# Designing a minibinder against the S1 motif domain of exoribonuclease 2

A phenylalanine on a β-strand is the only aromatic residue at this site on the S1 motif domain of *Vibrio vulnificus* exoribonuclease 2. Around it lie nonpolar, polar and charged side chains, which a 67-residue minibinder faces with its first two helices. All structures here are computed, and every statement about binding is a prediction drawn from a modeled interface, not a measurement.

Target sequence: QTLFTGEIFDINRAGMRIRLLENGAAAFIPGSLIIDNKERIECNGDLGTVSIDKEVVYKLGDVLEVVLADVNQENRSLVAKPT

Starting binder: GLEDLEEVLKKAEEEIKEYVDAMRDDERAEAEIFHVVSYMAKQRIPEKEREEAEEFIRKKVKKYLSQ

Backbone model:
Amino acid sequence: QTLFTGEIFDINRAGMRIRLLENGAAAFIPGSLIIDNKERIECNGDLGTVSIDKEVVYKLGDVLEVVLADVNQENRSLVAKPT
Amino acid sequence: GLEDLEEVLKKAEEEIKEYVDAMRDDERAEAEIFHVVSYMAKQRIPEKEREEAEEFIRKKVKKYLSQ
């Protein structure tokens, strides 16, 4: 899979939006693709943070390595996940 | 077994509703919500049942998007 570099520009209860530095496209990283355990993860849009076990692991402006998990060309939407 | 699939589908529907609600609160385009939520729900389904569950997932995502 091709590796991309994503910069987090938005966080909500469902996950985080990133901008891919390589091509400028936006992608969404659902919280369950960060860690598949709803009780351990909190995506907090008010704080702009994602926490695992109450420890902040991502925040607005952070950069992370991702791969594309799914692409819908018709809707121009991308799902990504951290590596 | 069949009980396992029914429980997985029930949990998938609950997750579909939760994700749809969360993404709509953030004013995302419905097409993006449909794509992301459908993909996520499909990943909850064991690989051998995914084709079978695909229509269930599409119907539930459309249901909650229309509410």
């Amino acid at each position: 899979q091709t590796l991309f570099t994503g910069e987090i520009f938005d966080i909500n209860r469902a996950g985080m939006r990133i901008r891919l530095l390589e091509n400028g496209a936006a992608a969404f990283i659902p919280g369950s693709l960060i860690i598949d355990n709803k009780e351990r993860i909190e995506c907090n849009g008010d704080l702009g943070t994602v926490s695992i076990d109450k420890e902040v692991v991502y925040k607005l402006g952070d950069v992370l390595e991702v791969v594309l998990a799914d692409v819908n060309q018709e809707n121009r939407s991308l799902v990504a996940k951290p590596t | 077994g069949l009980e396992d699939l029914e429980e997985v589908l029930k949990k998938a529907e609950e997750e579909i509703k939760e994700y749809v609600d969360a993404m709509r609160d953030d004013e995302r385009a419905e097409a993006e919500i449909f794509h992301v939520v459908s993909y996520m729900a499909k990943q909850r389904i064991p690989e051998k049942e995914r084709e079978e569950a695909e229509e269930f997932i599409r119907k539930k995502v459309k249901k909650y998007l229309s509410q």

## Helix 2 and its neighbors

Step 1 makes Asp21Glu/Glu32His, in binder helices 1 and 2, and computed binding goes up. Asp21 only grazes the target's Arg13, whereas the longer glutamate forms a salt bridge with it. Glu32 has marginal contact with target Arg17 and Ser77, while His32 rests against Ser77. Elsewhere, binder Asp26 gains a salt bridge to target Arg17. Neither replacement can be credited alone, and both enter the running best.

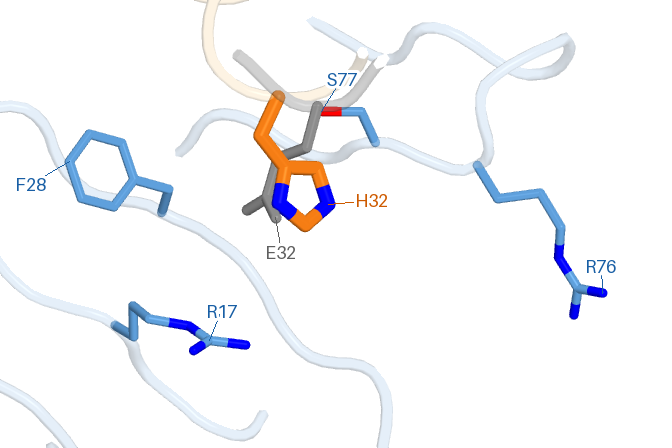
Glu32His near target Arg17, Phe28 and Ser77, with the old side chain gray, the new one orange and target residues blue. The close-ups each come from a single predicted structure, whose polar contacts are dashed; only those that persist from model to model count as bonds in the text.

Step 2 tries Glu3Lys/Met40Phe, and predicted affinity decreases sharply. Glu3, in the binder's opening loop, has no lasting target contact, while Met40 in helix 2 lies against target Leu33. The variant cannot be placed reliably on the target, so there are no new contacts to explain the loss. Both replacements are dropped.

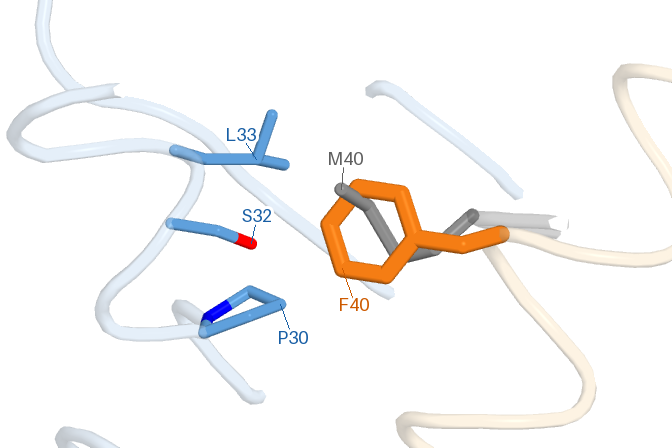
Met40Phe beside target Pro30, Ser32 and Leu33.

In step 3, Met23Asn/His35Thr/Met40Gln comes out far behind in the prediction. His35 in helix 2 hydrogen-bonds to target Asp70 and Ser77 and nestles against the surrounding strands. Binder Met40 meets target Leu33, and Met23 in helix 1 just brushes target Asn12. The variant has no dependable bound arrangement. Losing the histidine ring is a plausible cause, but so is making both methionine positions polar.

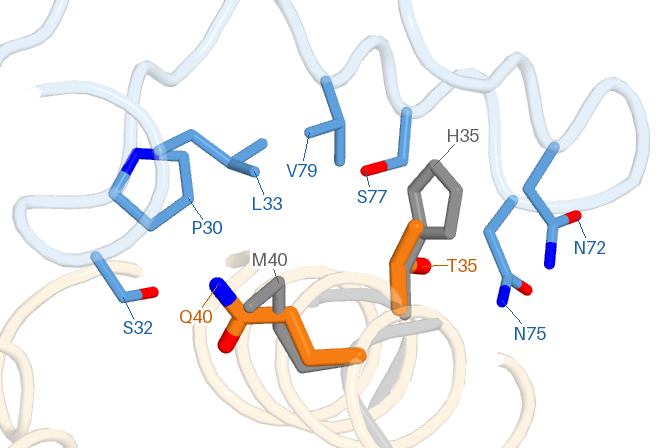
His35Thr/Met40Gln, laid onto the earlier design's pose, with target Pro30, Leu33, Asn72, Ser77 and Val79.

Step 4, Ala22Ser/Asp26Lys, is expected to hurt badly. Ala22 in helix 1 sits against target Asn12, and Asp26 in the following loop pairs with target Arg17. Lysine would bring a positive charge toward that arginine, although the variant's placement is too uncertain to confirm any repulsion.

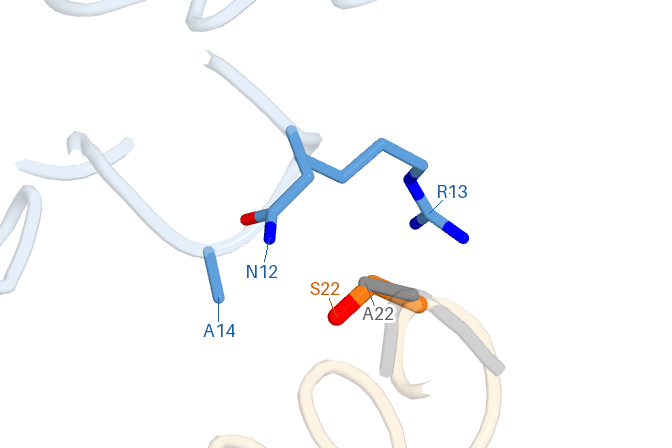
Ala22Ser next to target Asn12, Arg13 and Ala14.

With Glu3Lys/His32Glu/Ala41Val in step 5, predicted binding is improved. Binder position 32 returns to glutamate, exchanging its packing against target Ser77 for glancing contact with Ser77 and Phe28. Neither position 3 nor position 41 in helix 2 holds a target contact, before or after. Binder Tyr19 gains a hydrogen bond to the backbone of target Ser32, and Ala22 shifts onto target Arg13 and Ala14, but the binder's Glu21 and Asp26 lose their salt bridges. These mixed changes offer no clear explanation. All three replacements join Glu21 in the running best.

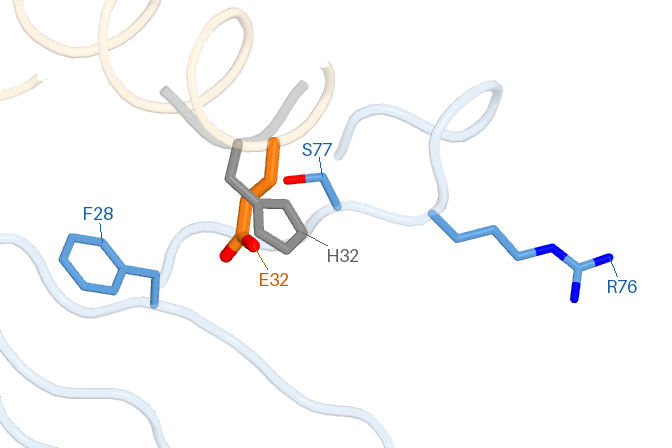
His32Glu with target Phe28, Arg76 and Ser77.

## The surface around target Ala14, Pro30 and Leu33

Step 6 introduces Tyr19Trp/Asp25Glu, and computed binding goes down. Tyr19 in helix 1 lies against target Ala14 and Pro30 and hydrogen-bonds to the Ser32 backbone. Tryptophan, bulkier and without the hydroxyl, keeps only the Ala14 contact. In the binder's loop, Glu25 loses the salt bridge that Asp25 makes with target Arg13. Either loss could account for the result, and the pair is set aside.

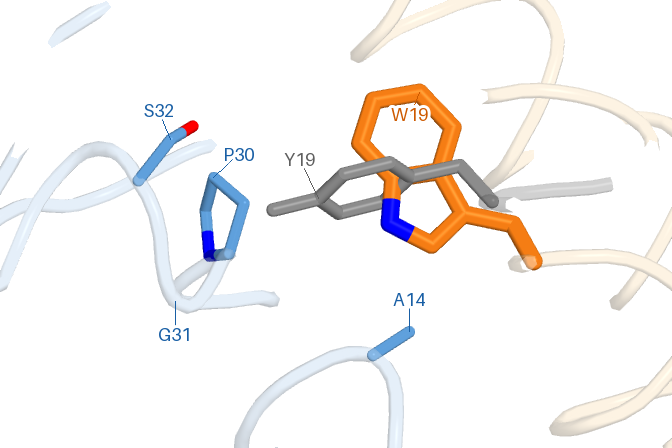
Tyr19Trp near target Ala14, Pro30, Gly31 and Ser32.

Step 7 makes Met40Phe alone, and predicted affinity increases. In the running best the methionine reaches only target Pro30, whereas phenylalanine covers both Pro30 and Leu33, so the broad ring probably fits this nonpolar patch better. Binder Tyr19 also gains contact with target Phe28 while losing its hydrogen bond, and Asp26 regains its salt bridge to target Arg17. Phe40 is carried forward. This design differs from the step 2 variant only in having Glu32 and Val41, which suggests that the ring's value depends on its surroundings.

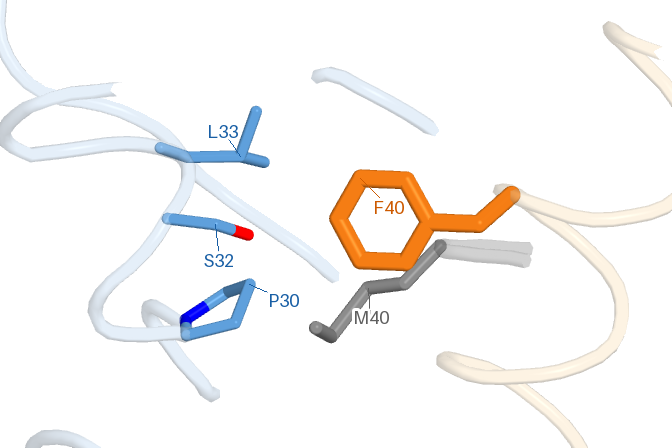
Met40Phe with target Pro30, Ser32 and Leu33.

Leu2Glu/Lys11Glu/Pro46Leu, in step 8, leaves predicted binding essentially unchanged. Binder positions 2 and 46 lie in loops and position 11 in helix 1, and none engages the target with either side chain. The running best stays as it is.

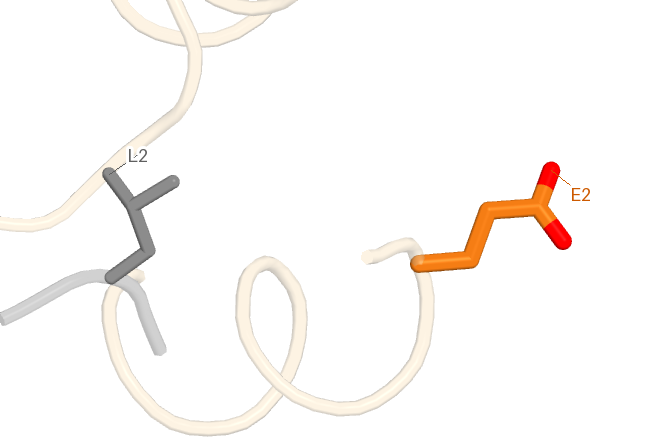
Leu2Glu, with the old binder laid onto the new pose and no target residue close enough to draw.

Step 9 tests Phe40Arg, which comes out behind in the prediction. Arginine makes a hydrogen bond to target Ser32 but gives up the ring's contacts with Pro30 and Leu33. A polar contact apparently does not repay the lost nonpolar packing, and Phe40 stays.

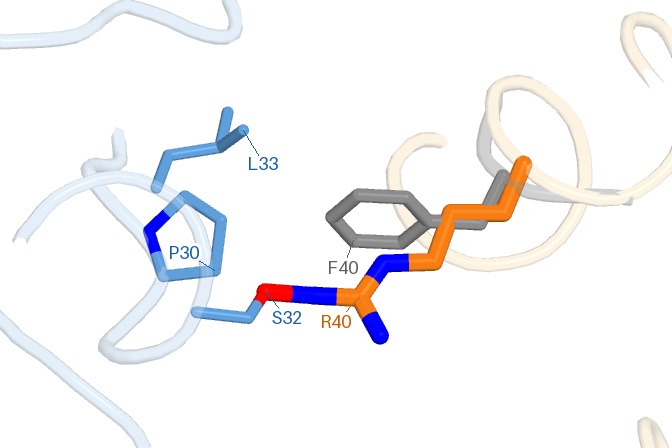
Phe40Arg beside target Pro30, Ser32 and Leu33.

In step 10, Tyr19Phe/Ala22Gly/Asp26Gln sends computed binding far down. In the running best, Tyr19 touches target Ala14 and Phe28, Ala22 touches target Arg13 and Ala14, and Asp26 pairs with target Arg17. The variant yields no trustworthy complex. Glycine removes a methyl group and tends to loosen a helix, glutamine removes a charge, and phenylalanine lacks the hydroxyl, but their effects cannot be separated.

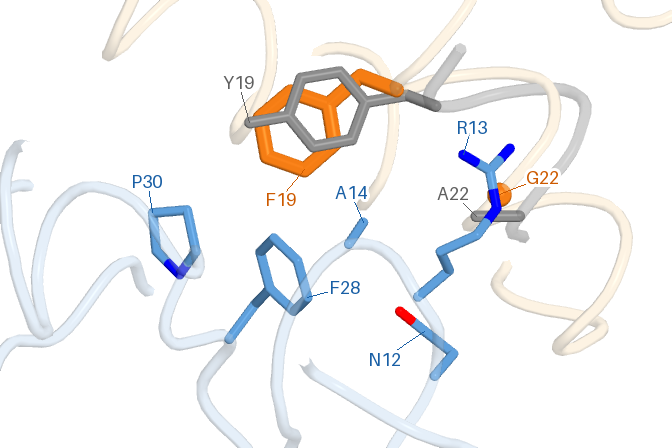
Tyr19Phe/Ala22Gly, laid onto the earlier design's pose, with target Arg13, Ala14, Phe28 and Pro30.

## The target's strands and the binder's periphery

Step 11 brings Met23Phe/Asp26Glu/His35Ser, and predicted binding is reduced. Phe23 meets target Phe28 as the methionine does. Glu26 keeps the salt bridge to target Arg17 but approaches the like charge of Asp10. Ser35 retains a hydrogen bond to target Ser77, yet loses the histidine's bond to Asp70 and its packing across Val71, Asn72, Leu78 and Val79. That loss seems the likeliest cause, though it is not isolated. None of the three is kept.

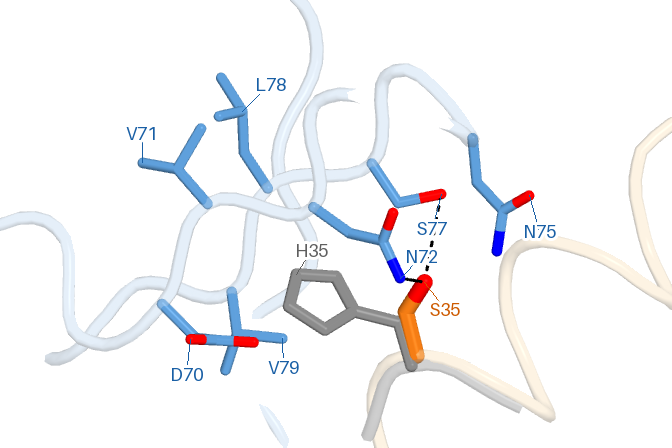
His35Ser among target Asp70, Val71, Asn72, Ser77, Leu78 and Val79.

Step 12, Lys48Glu, comes out about level in the prediction. This position in binder helix 3 makes no lasting target contact with either charge, and the replacement is not retained.

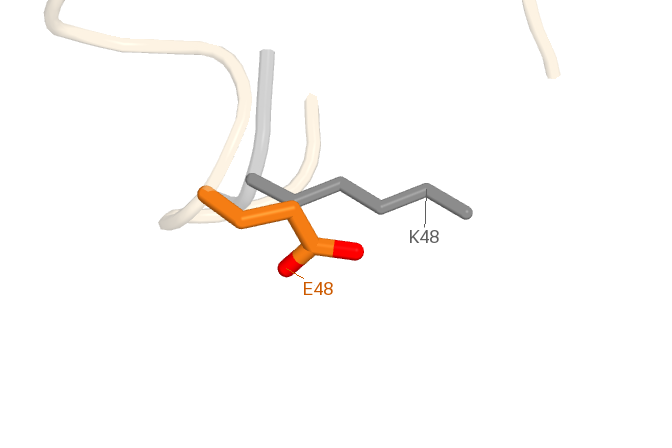
Lys48Glu, with no target residue near enough to show.

For Ala22Leu/Asp26Glu/Ala31Thr in step 13, predicted affinity decreases steeply. Ala22 fits against target Arg13 and Ala14, Asp26 against Arg17, and Ala31 in helix 2 against target Asn75. The variant's position on the target is unresolved. Since Glu26 still forms its salt bridge in step 11, crowding by Leu22 or the poorer helix-forming tendency of Thr31 may matter more.

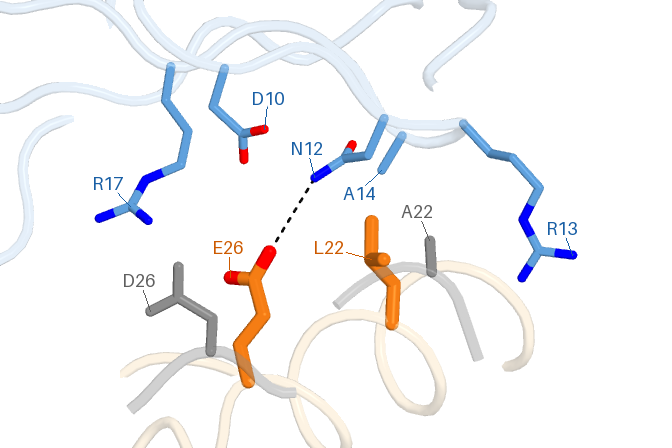
Ala22Leu/Asp26Glu near target Asp10, Arg13, Ala14 and Arg17.

Step 14 makes Glu18Tyr/Met23Tyr/Glu32Trp, and predicted binding is greatly reduced. Glu18 in helix 1 has no stable partner, but Met23 touches target Phe28, and Glu32 now forms a salt bridge with target Arg17. No reliable fit emerges for the variant. The large rings may overfill the interface, and tryptophan cannot supply the glutamate's charge.

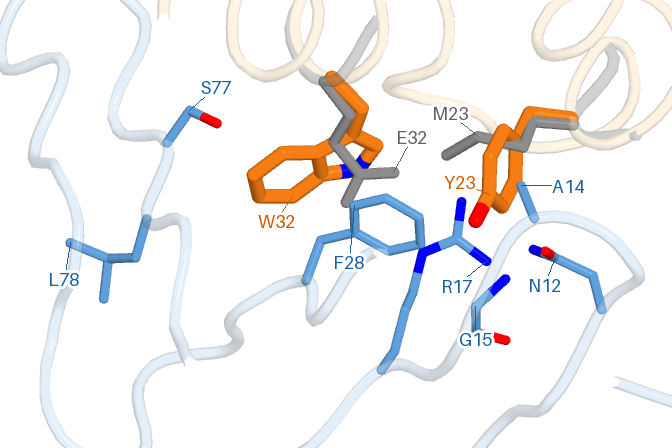
Met23Tyr/Glu32Trp, laid onto the earlier design's pose, with target Asn12, Arg17, Phe28 and Ser77.

Ala31Leu, in step 15, is expected to make little difference. Both side chains rest against target Asn75, so there seems to be room for leucine but little for it to gain. Ala31 remains.

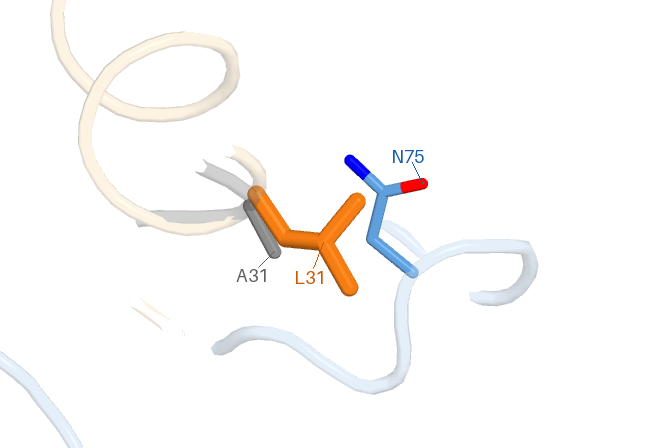
Ala31Leu next to target Asn75.

In step 16, Asp26Gln/Phe34Arg/Val36Ile falls far behind in the prediction. In helix 2 of the running best, Phe34 skims target Asn72 and Asn75, and Val36 sits against target Phe28 and Pro30. The variant has no convincing docked structure. As in step 10, Gln26 lacks the charge that pairs with target Arg17, but the added arginine or the extra bulk at position 36 could also contribute.

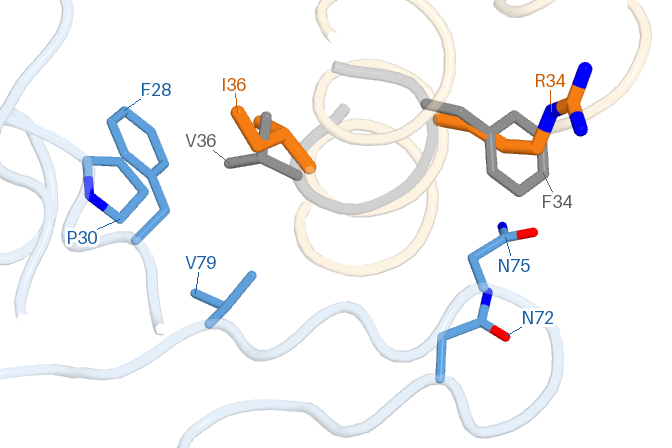
Phe34Arg/Val36Ile with target Phe28, Pro30, Asn72, Asn75 and Val79.

Step 17 combines Glu6Lys/Lys48Glu, and computed binding holds roughly steady. These charge reversals, in binder helices 1 and 3, neither make nor break a lasting target contact, and they are not kept.

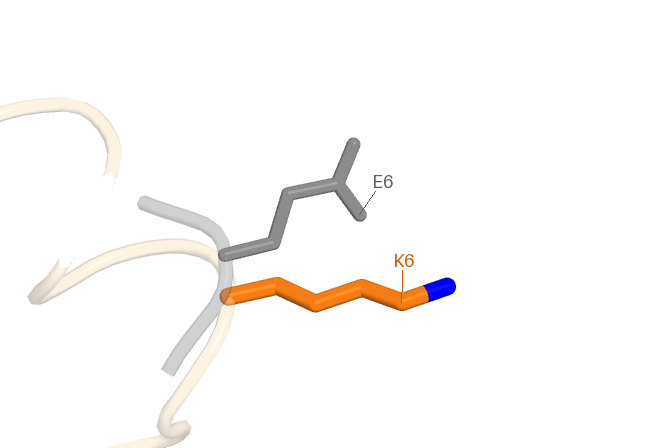
Glu6Lys, with no target residue within drawing distance.

Step 18, Ala31Met/Phe40Glu, is expected to hurt. Met31 touches target Asn75 just as alanine does. Glu40 hydrogen-bonds to target Ser32 and loses contact with Pro30 and Leu33. The parallel with arginine in step 9 points to lost nonpolar packing, whichever the charge, although Met31 is not tested alone.

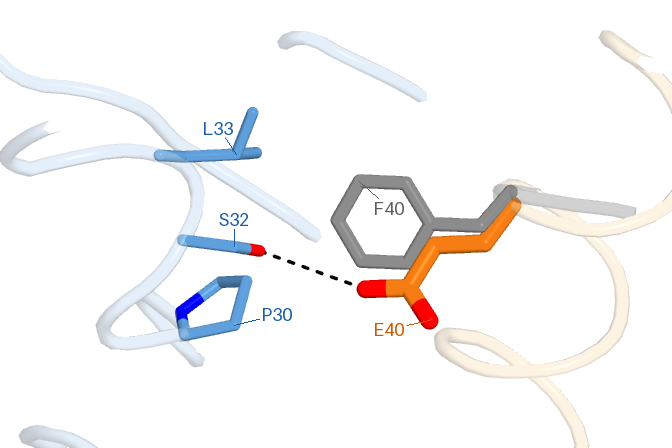
Phe40Glu beside target Pro30, Ser32 and Leu33.

## The whole interface

The best design overall is the one from step 7, and it comes out far ahead of the start in the prediction. It carries Glu3Lys/Asp21Glu/Met40Phe/Ala41Val, with position 32 back at its original glutamate.

Final binder: GLKDLEEVLKKAEEEIKEYVEAMRDDERAEAEIFHVVSYFVKQRIPEKEREEAEEFIRKKVKKYLSQ

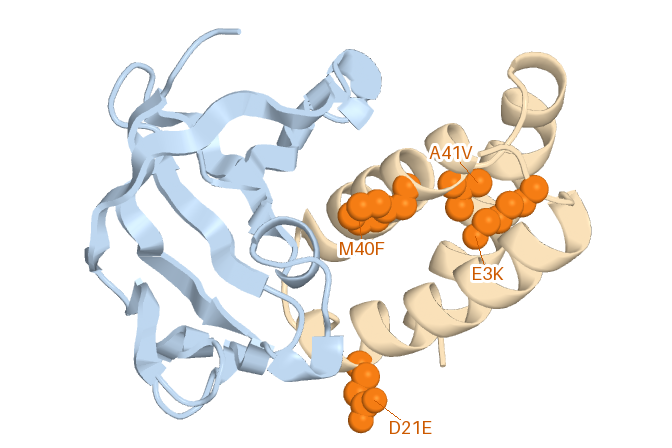
The final complex, with the target pale blue, the binder pale orange and side chains that differ from the start as orange spheres.

The predictions favor a nonpolar center, with binder Tyr19, Met23 and Val36 around target Phe28, and Phe40 across target Pro30 and Leu33. Position 40 has the most direct evidence: with Glu32 and Val41 present, phenylalanine comes out ahead of both methionine and arginine in single replacements. Along the target's strands, the favored design has His35, whose ring combines packing with hydrogen bonds to target Asp70 and Ser77. Beside it, Tyr39 lies against target Ala69 and Asp70, and binder Arg28 hydrogen-bonds to the backbone of target Asn75 and Arg76.

Near the target's other arginines, the predictions favor acidic side chains, with Glu21 facing Arg13 and Asp26 and Glu32 facing Arg17, together with a small alanine at binder position 22. These preferences are less certain because they rest on combined replacements. Position 31 accepts alanine or leucine, and steps confined to positions away from the target leave predicted binding about the same.

The changes to avoid, by these predictions, are a charged residue at position 40 and, more tentatively, a small polar residue at 35, loss of the negative charge at 26, any of the tested departures from alanine at 22, and bulkier aromatics at 19, 23 or 32.